The target is a PRD domain-containing protein from Bacillales: MDLNQLKERMDILLASSVVSTKAADITMLAFMHLHSHLKKEAIDGAEMLFTHLPTALTRIEKGEQVEAPHPALLDEVRQSPEASIAMKEIGYVQQQWKDQLPQEEIDFLLIHYTNVLQVNKGGN

The starting binder is a nanobody, numbered sequentially: QVKLEESGGGLVQAGGSLRLSCAASGRTLSDFNVGWFRQTPGKERELVAAILWNTSETHYADSVKGRFTISRDNAKSTVYLQMNSLKPEDTAVYYCAALDLPDSKMYWGPGTQVTVSS

Predicted complex (target, then binder):
């Protein structure tokens, strides 16, 4: 996924009212921040992350809640070498949001960010 | 698992009409948010029209409002773009795109050329 492909995805999500303008704008910033860290023009395996992120932010705006991810999966992800970098990327999202994100949403973002970071490091 | 195929493009005189079709195989388009994009050489693709899977609400770019109509026929797994009062500026390759929210996959057709002569 490159920046143009992300914009096309955001255009459909915005047009369909699935995501808010604020959520889409923060998602574009989050992509550029992750892109600059990875030093890659295209981020592999990013579709789930960059559909989940704007949807999650839109849920938070609406005051909607989600159930936490399965504890065993979350524990495995937290032990990953990429988890500390993923938390820094989530910290950037929270900074742009200008409020604290719900822990359940942070936990899902950790899973998605860790997976993308692993895929873009050329394997395990 | 989803294949999209556009049809109905061609050459038309300014002020004329065309109807584009986007047919899906594998799954029905009623399960997707569907958009029509267009691209002119040297420019990014722009969203022209979209139709929502859950409400059938429609959205249009300002440049085509009142001239273009998006619709769907769920029985045929097809989304249409009716293009009326065509202008030379509408000349582009038109792409059908479908976004499946559960799997986050975005599917694209190969595109169909629309050429509006003055």
């Amino acid at each position: 996924m490159d920046l143009n492909q992300l914009k096309e995805r955001m255009d459909i999500l915005l047009a369909s009212s699935v995501v808010s303008t604020k959520a889409a704008d923060i998602t574009m910033l989050a992509f550029m921040h992750l892109h600059s860290h990875l030093k890659k023009e295209a981020i592999d395996g990013a579709e789930m992350l960059f559909t989940h992120l704007p949807t999650a932010l839109t849920r938070i705006e609406k005051g909607e809640q989600v159930e936490a991810p399965h504890p065993a999966l979350l524990d495995e992800v937290r032990q990953s070498p990429e988890a500390s970098i993923a938390m820094k990327e989530i910290g950037y999202v929270q900074q742009q949001w200008k409020d604290q994100l719900p822990q359940e949403e942070i936990d899902f973002l950790l899973i998605h960010y860790t997976n993308v970071l692993q895929v873009n490091k050329g394997g395990n | 698992q989803v294949k999209l195929e556009e049809s109905g493009g061609g050459l038309v005189q300014a002020g004329g009409s065309l109807r584009l079709s986007c047919a899906a195989s594998g799954r029905t388009l009623s399960d997707f948010n569907v958009g029509w994009f267009r691209q002119t050489p040297g420019k990014e693709r722009e969203l022209v029209a979209a139709i929502l899977w859950n409400t059938s609400e429609t959205h249009y770019a300002d440049s085509v409002k009142g001239r273009f109509t998006i619709s769907r026929d769920n029985a045929k797994s097809t989304v249409y773009l009716q293009m009326n009062s065509l202008k030379p500026e509408d000349t582009a390759v038109y792409y059908c795109a479908a976004l499946d929210l559960p799997d986050s996959k975005m599917y694209w057709g190969p595109g169909t050329q629309v050429t509006v002569s003055s």

All structures and binding effects described here are computed predictions, not experimental measurements.

What happens with His59 to Phe and Asp103 to Leu in the binder, where His59 rests on target Ala15 and Asp103 grazes target Met48? Computed binding stays about level, so the starting design remains the current lead. Both replacements keep those contacts, and binder Leu47 gains target Ile12. Extra hydrophobicity here seems to offer little.

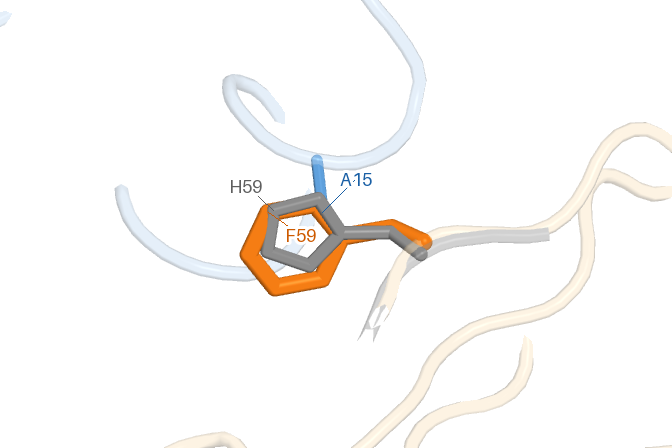
His59 to Phe beside target Ala15, with the old side chain gray, the new one orange and the target blue. Only one of the repeated predictions is pictured each time, with dashes for its possible hydrogen bonds; only those that persist from model to model count as bonds in the text.

Binder Leu52 lies against target Ser16, and Met106 against target Glu8, Arg9 and Ile12. What do Leu52 to Ser and Met106 to Leu do? Computed binding goes up sharply, and both edits enter the current lead. Ser52 keeps its contact and Leu106 gives up only Glu8, while binder Asn33 loses its hydrogen bond to Ser16. A small polar residue may suit the target serine better, but neither edit can be credited alone.

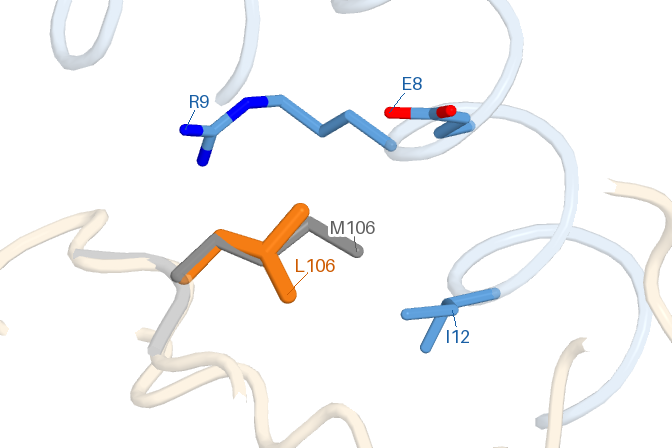
Met106 to Leu beside target Glu8, Arg9 and Ile12.

Binder Asn33 touches target Ser16, Thr55 has no steady partner, and Glu57 hydrogen-bonds to target Ser17. Binder Ser104 sits against target Glu47, Met48 and Thr51, its backbone hydrogen-bonded to Arg9. What follows from Asn33 to His, Thr55 to Gly, Glu57 to His and Ser104 to Ala? Predicted binding is essentially unchanged, and the edits are dropped. His33 adds target Val18, and His57 trades the hydrogen bond for packing. Ala104 keeps every contact, suggesting that the serine hydroxyl is dispensable.

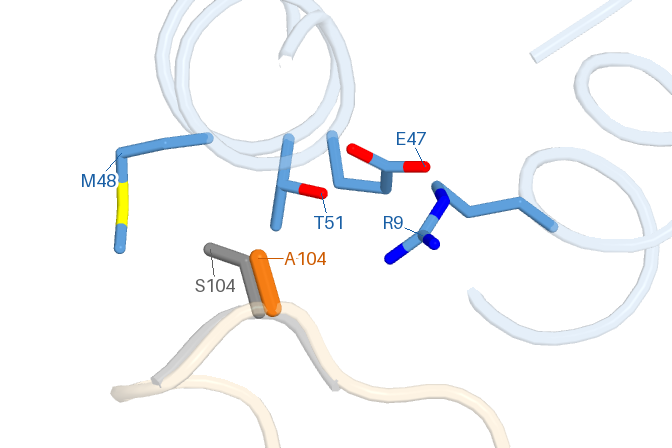
Ser104 to Ala among target Arg9, Glu47, Met48 and Thr51.

How does a design fare with Glu57 to Leu, Leu99 to Ser, Leu101 to Val and Ser104 to Gly? Besides the contacts just described at 57 and 104, these involve Leu99 on target Ile12 and Leu13, and Leu101 on target Val18. It is predicted to bind far more weakly. The nanobody docks differently, with Ser99 meeting target His33 and Tyr92. Losing leucine's hydrophobic packing may help dislodge it.

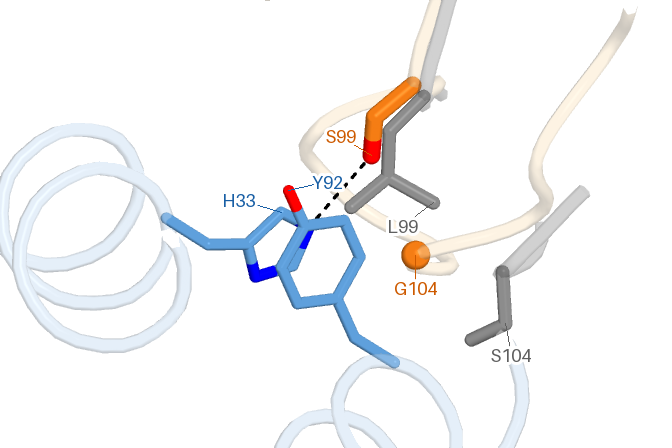
Ser104 to Gly and Leu99 to Ser with target His33 and Tyr92, the old binder laid onto the new pose.

What about just Asn33 to His and Leu101 to Val, at positions touching target Ser16 and Val18 respectively? Computed binding goes down. His33 hydrogen-bonds to Ser16 and reaches Val18, but Val101 has no steady contact and binder Leu106 loses target Arg9. In this combination, the lost packing may outweigh the new bond.

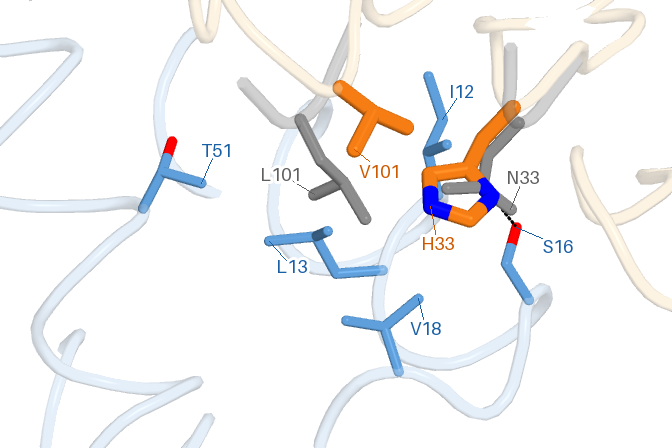
Asn33 to His and Leu101 to Val near target Ser16 and Val18.

Binder Ala50 and Ala97 only brush target Ala15 and Ile12, respectively. What comes of Ala50 to Trp and Ala97 to Met? Computed binding goes down steeply, and no reliable complex emerges. These alanines probably sit where there is too little room for such bulk.

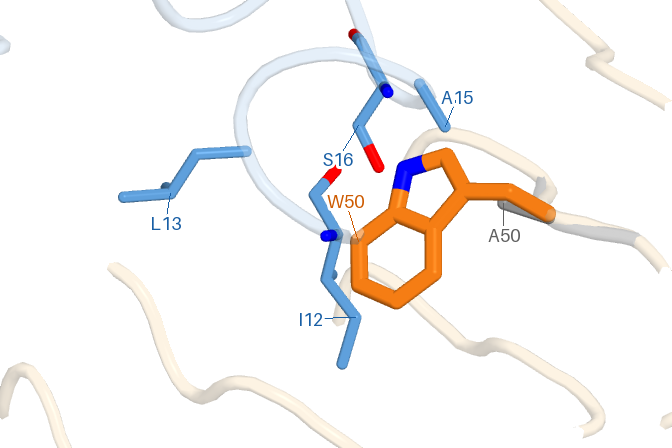
Ala50 to Trp near target Ile12, Ala15 and Ser16, with the variant laid onto the earlier pose.

What is the effect of Asp103 to Gly and Ser104 to Glu, given that Asp103 skims target Met48 and Ser104 meets target Arg9, Glu47, Met48 and Thr51? The design is predicted to bind more weakly. The Gly103 backbone hydrogen-bonds to Arg9 and Thr51, but Glu104 retains only Met48, and binder Leu106 loses target Ile12. A longer, negative side chain near Glu47 may force the loop to rearrange.

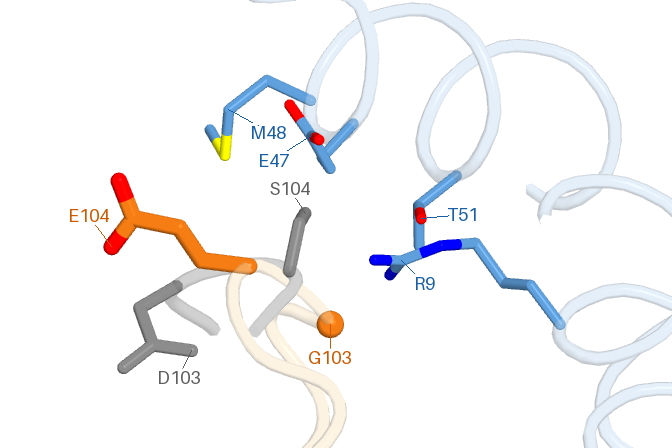
Ser104 to Glu and Asp103 to Gly with target Arg9, Glu47, Met48 and Thr51.

The binder's Asn33 meets target Ser16, Ala97 grazes target Ile12, Leu99 covers target Ile12 and Leu13, and Leu101 touches target Val18. Where do Asn33 to Ser, Ala97 to Val, Leu99 to Phe and Leu101 to Pro take computed binding? It goes down a long way. Ser33 hydrogen-bonds to Ser16 and Val97 reaches Ile12, but Phe99 exchanges Ile12 for target Thr51, and Pro101 loses contact. Disrupted packing on the hydrophobic patch is a plausible cause.

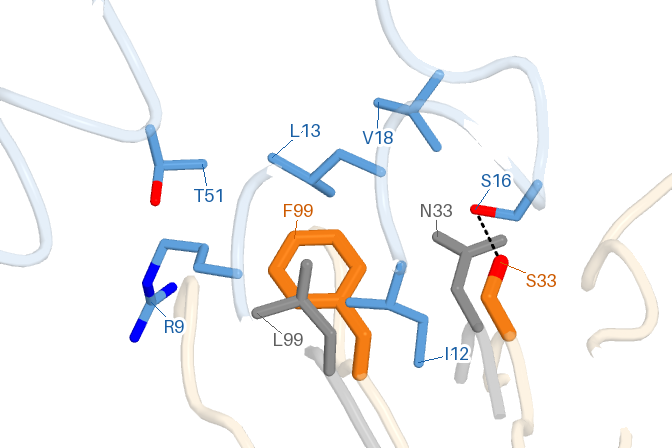
Leu99 to Phe and Asn33 to Ser near target Ile12, Leu13, Ser16 and Thr51.

Suppose the binder's CDR3 loop takes Leu101 to Ile, Asp103 to Glu, Ser104 to Asp and Leu106 to Trp, along the stretch facing target Val18, Glu47, Met48, Thr51, Arg9 and Ile12. What results? The design is predicted to bind much more weakly and cannot be placed with confidence. An acid near Glu47 and a large ring against the target helix could both interfere.

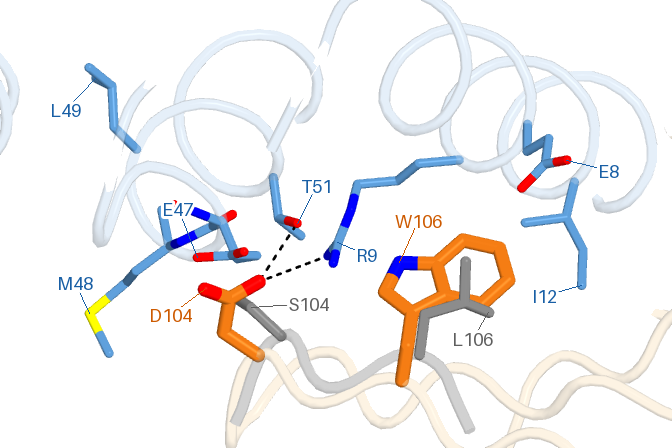
Ser104 to Asp and Leu106 to Trp near target Arg9, Ile12, Glu47 and Met48.

How do Glu57 to Ile, Leu101 to Val, Asp103 to Ser and Ser104 to Ala compare with the current lead? The old residues face, in order, target Ser17, Val18, Met48 and the site between Arg9 and Thr51. Computed binding goes up, and all four edits are carried forward. Ile57 packs against Ser17, Val101 holds Val18 this time, Ser103 still grazes Met48, and Ala104 preserves the backbone bond and packing. Binder Leu99 gains Arg9 as Leu106 loosens. Shedding two negative charges may make burial easier, though no edit is isolated.

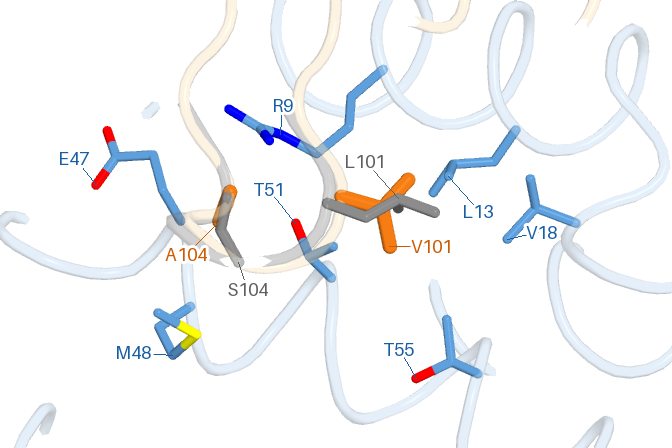
Ser104 to Ala and Leu101 to Val with target Arg9, Val18, Glu47, Met48 and Thr51.

Binder Asn33 touches target Ser16, His59 touches target Ala15, Leu99 now spans target Arg9, Ile12 and Leu13, and Pro102 brushes target Met48. What happens with Asn33 to Ser, His59 to Trp, Leu99 to Tyr and Pro102 to Leu? Computed binding goes down heavily, with no dependable docking. As with phenylalanine, a ring at 99 may fit poorly where leucine sits.

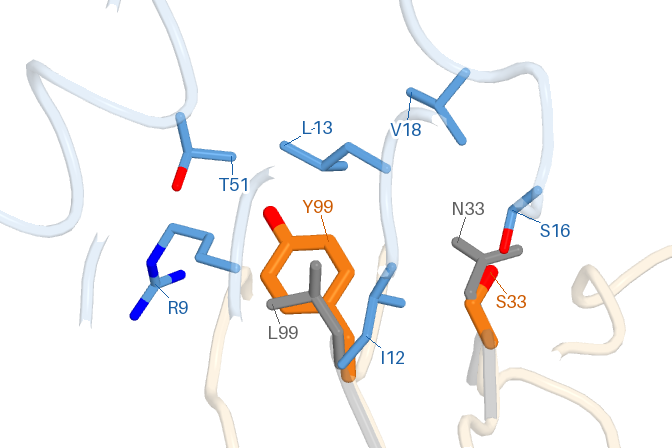
Leu99 to Tyr and Asn33 to Ser near target Ile12, Leu13 and Ser16, with the variant laid onto the earlier pose.

Binder Ile57 and His59 lie on target Ser17 and Ala15, while binder Ile51 and Ser103 skim target Ser16 and Met48. What do Ile51 to Pro, Ile57 to Val, His59 to Arg and Ser103 to Thr bring? This design is predicted to bind more weakly. Arg59 keeps Ala15, but binder Ala50 loses its packing there, and Val57 falls short of Ser17. Proline may distort the strand, adding to valine's shorter reach.

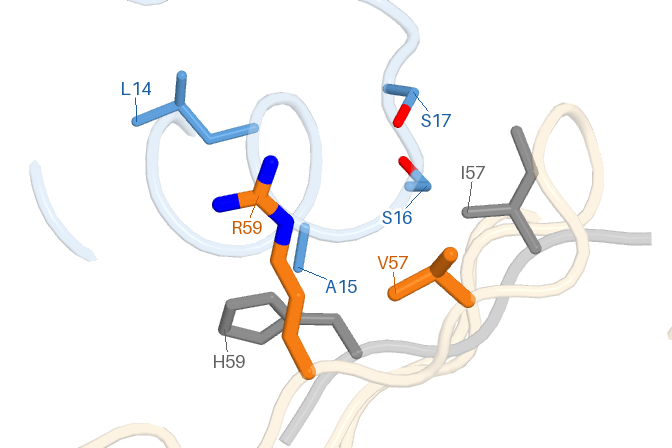
His59 to Arg and Ile57 to Val beside target Ala15, Ser16 and Ser17.

What if the edits are Asn33 to Tyr and Ala50 to Ile, at contacts with target Ser16 and Ala15, plus Ser103 to Leu and Leu106 to Phe, at glancing contacts with target Met48, Arg9 and Ile12? Computed binding goes down greatly, leaving no trustworthy arrangement to inspect. Every replacement is larger, so crowding is a reasonable guess.

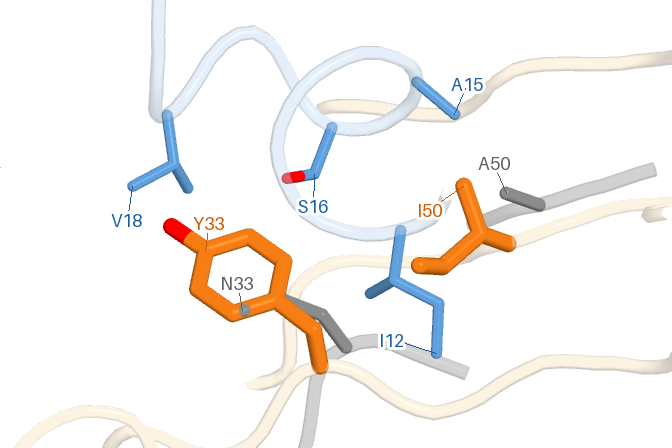
Asn33 to Tyr and Ala50 to Ile with target Ile12, Ala15, Ser16 and Val18.

With binder Asn33 against target Ser16 and Pro102 just reaching target Met48, how do Asn33 to His and Pro102 to Glu fare? The design is predicted to bind more weakly. His33 again adds target Val18, and Glu102 remains peripheral, but binder Ala50 loses target Ala15 and Ala104 loses target Glu47. Either edit might nudge these small residues away from their partners.

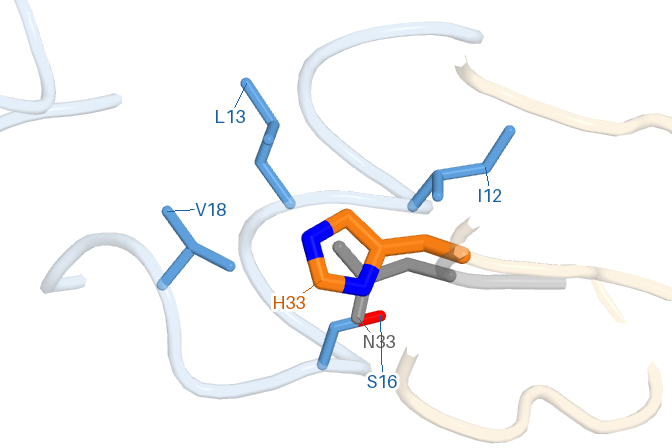
Asn33 to His near target Ile12, Leu13, Ser16 and Val18.

What comes of Ile51 to Leu, Ile57 to Tyr, His59 to Met and Leu106 to Glu? Ile57 and His59 contact target Ser17 and Ala15, while Ile51 grazes target Ser16 and Leu106 grazes target Arg9 and Ile12. Computed binding goes down sharply, and the binding geometry becomes uncertain. A charge beside Ile12 could be costly, but there are no contacts to confirm this.

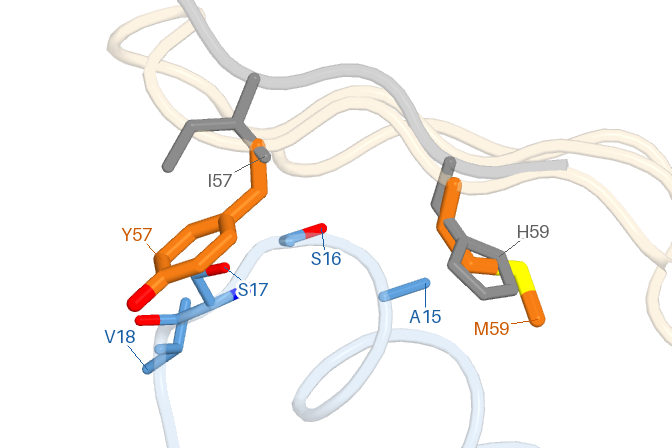
Ile57 to Tyr and His59 to Met near target Ala15 and Ser17, with the variant laid onto the earlier pose.

How does the current lead respond to Ala50 to Pro, Ile57 to Ala, Val101 to Ile and Ser103 to Tyr, at positions touching target Ala15, Ser17, Val18 and, faintly, Met48? The result is predicted to bind far more weakly. Pro50 keeps Ala15 and Ile101 adds target Leu13, while Ala57 loses Ser17. That loss and possible strain from proline may contribute, though the contacts hardly explain so large a drop.

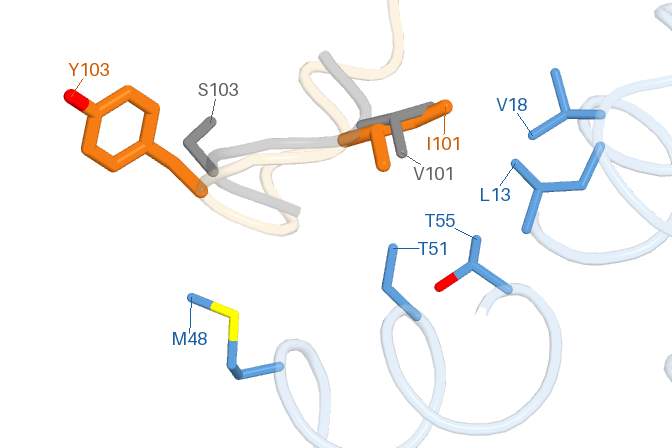
Val101 to Ile and Ser103 to Tyr near target Leu13, Val18 and Met48.

Binder Asn33 rests on target Ser16, while binder Ile51, Ala97 and Pro102 lightly touch target Ser16, Ile12 and Met48. What follows from Asn33 to Ser, Ile51 to Thr, Ala97 to Thr and Pro102 to Leu? Computed binding goes down by a wide margin. Ser33 hydrogen-bonds to Ser16, binder Leu106 regains Ile12, and the light touches persist, so the contacts do not account for the outcome.

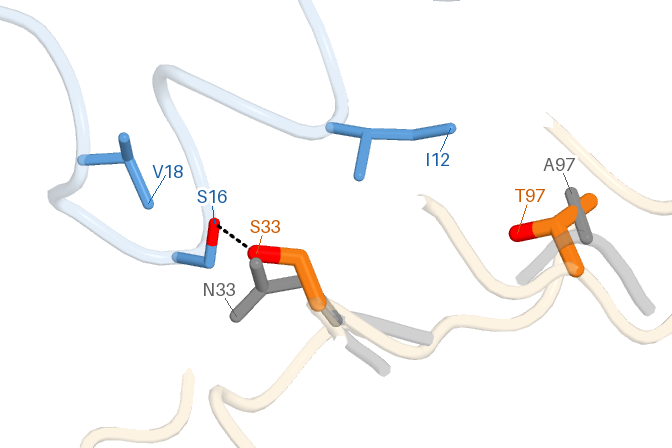
Asn33 to Ser and Ala97 to Thr with target Ile12, Ser16 and Val18.

The best design carries Leu52 to Ser, Glu57 to Ile, Leu101 to Val, Asp103 to Ser, Ser104 to Ala and Met106 to Leu. It is predicted to bind far more tightly than the start, with a confidently modelled interface.

Its sequence is: QVKLEESGGGLVQAGGSLRLSCAASGRTLSDFNVGWFRQTPGKERELVAAISWNTSITHYADSVKGRFTISRDNAKSTVYLQMNSLKPEDTAVYYCAALDVPSAKLYWGPGTQVTVSS

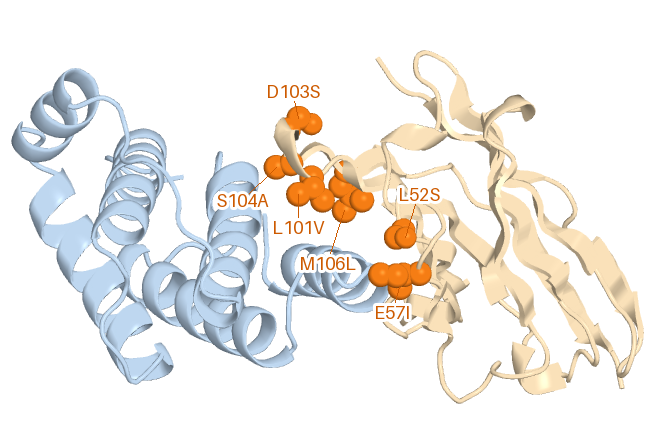
The final complex, with the target pale blue, the binder pale orange and side chains that differ from the start as orange spheres.

Against this target, the predictions favor aliphatic packing, with binder Leu99 on the target's helical Arg9, Ile12 and Leu13, and Val101 on target Val18. They favor a small residue at binder position 104, whose backbone bonds to target Arg9 as it nestles against Glu47, Met48 and Thr51. Along target Ala15 to Ser17, the preferred binder set is compact Asn33, Ala50 and Ser52, with His59 and an Ile57 long enough to make contact. Framework Phe37, Leu47 and Trp108, never edited, cover target Glu8, Asp11 and Ile12.

The predictions disfavor designs with aromatics or serine at binder position 99, acids at 104, larger residues at 50 or 97, aromatics or glutamate at 106, and proline at 50, 51 or 101. Because the edits came in groups, these are patterns across designs rather than isolated effects.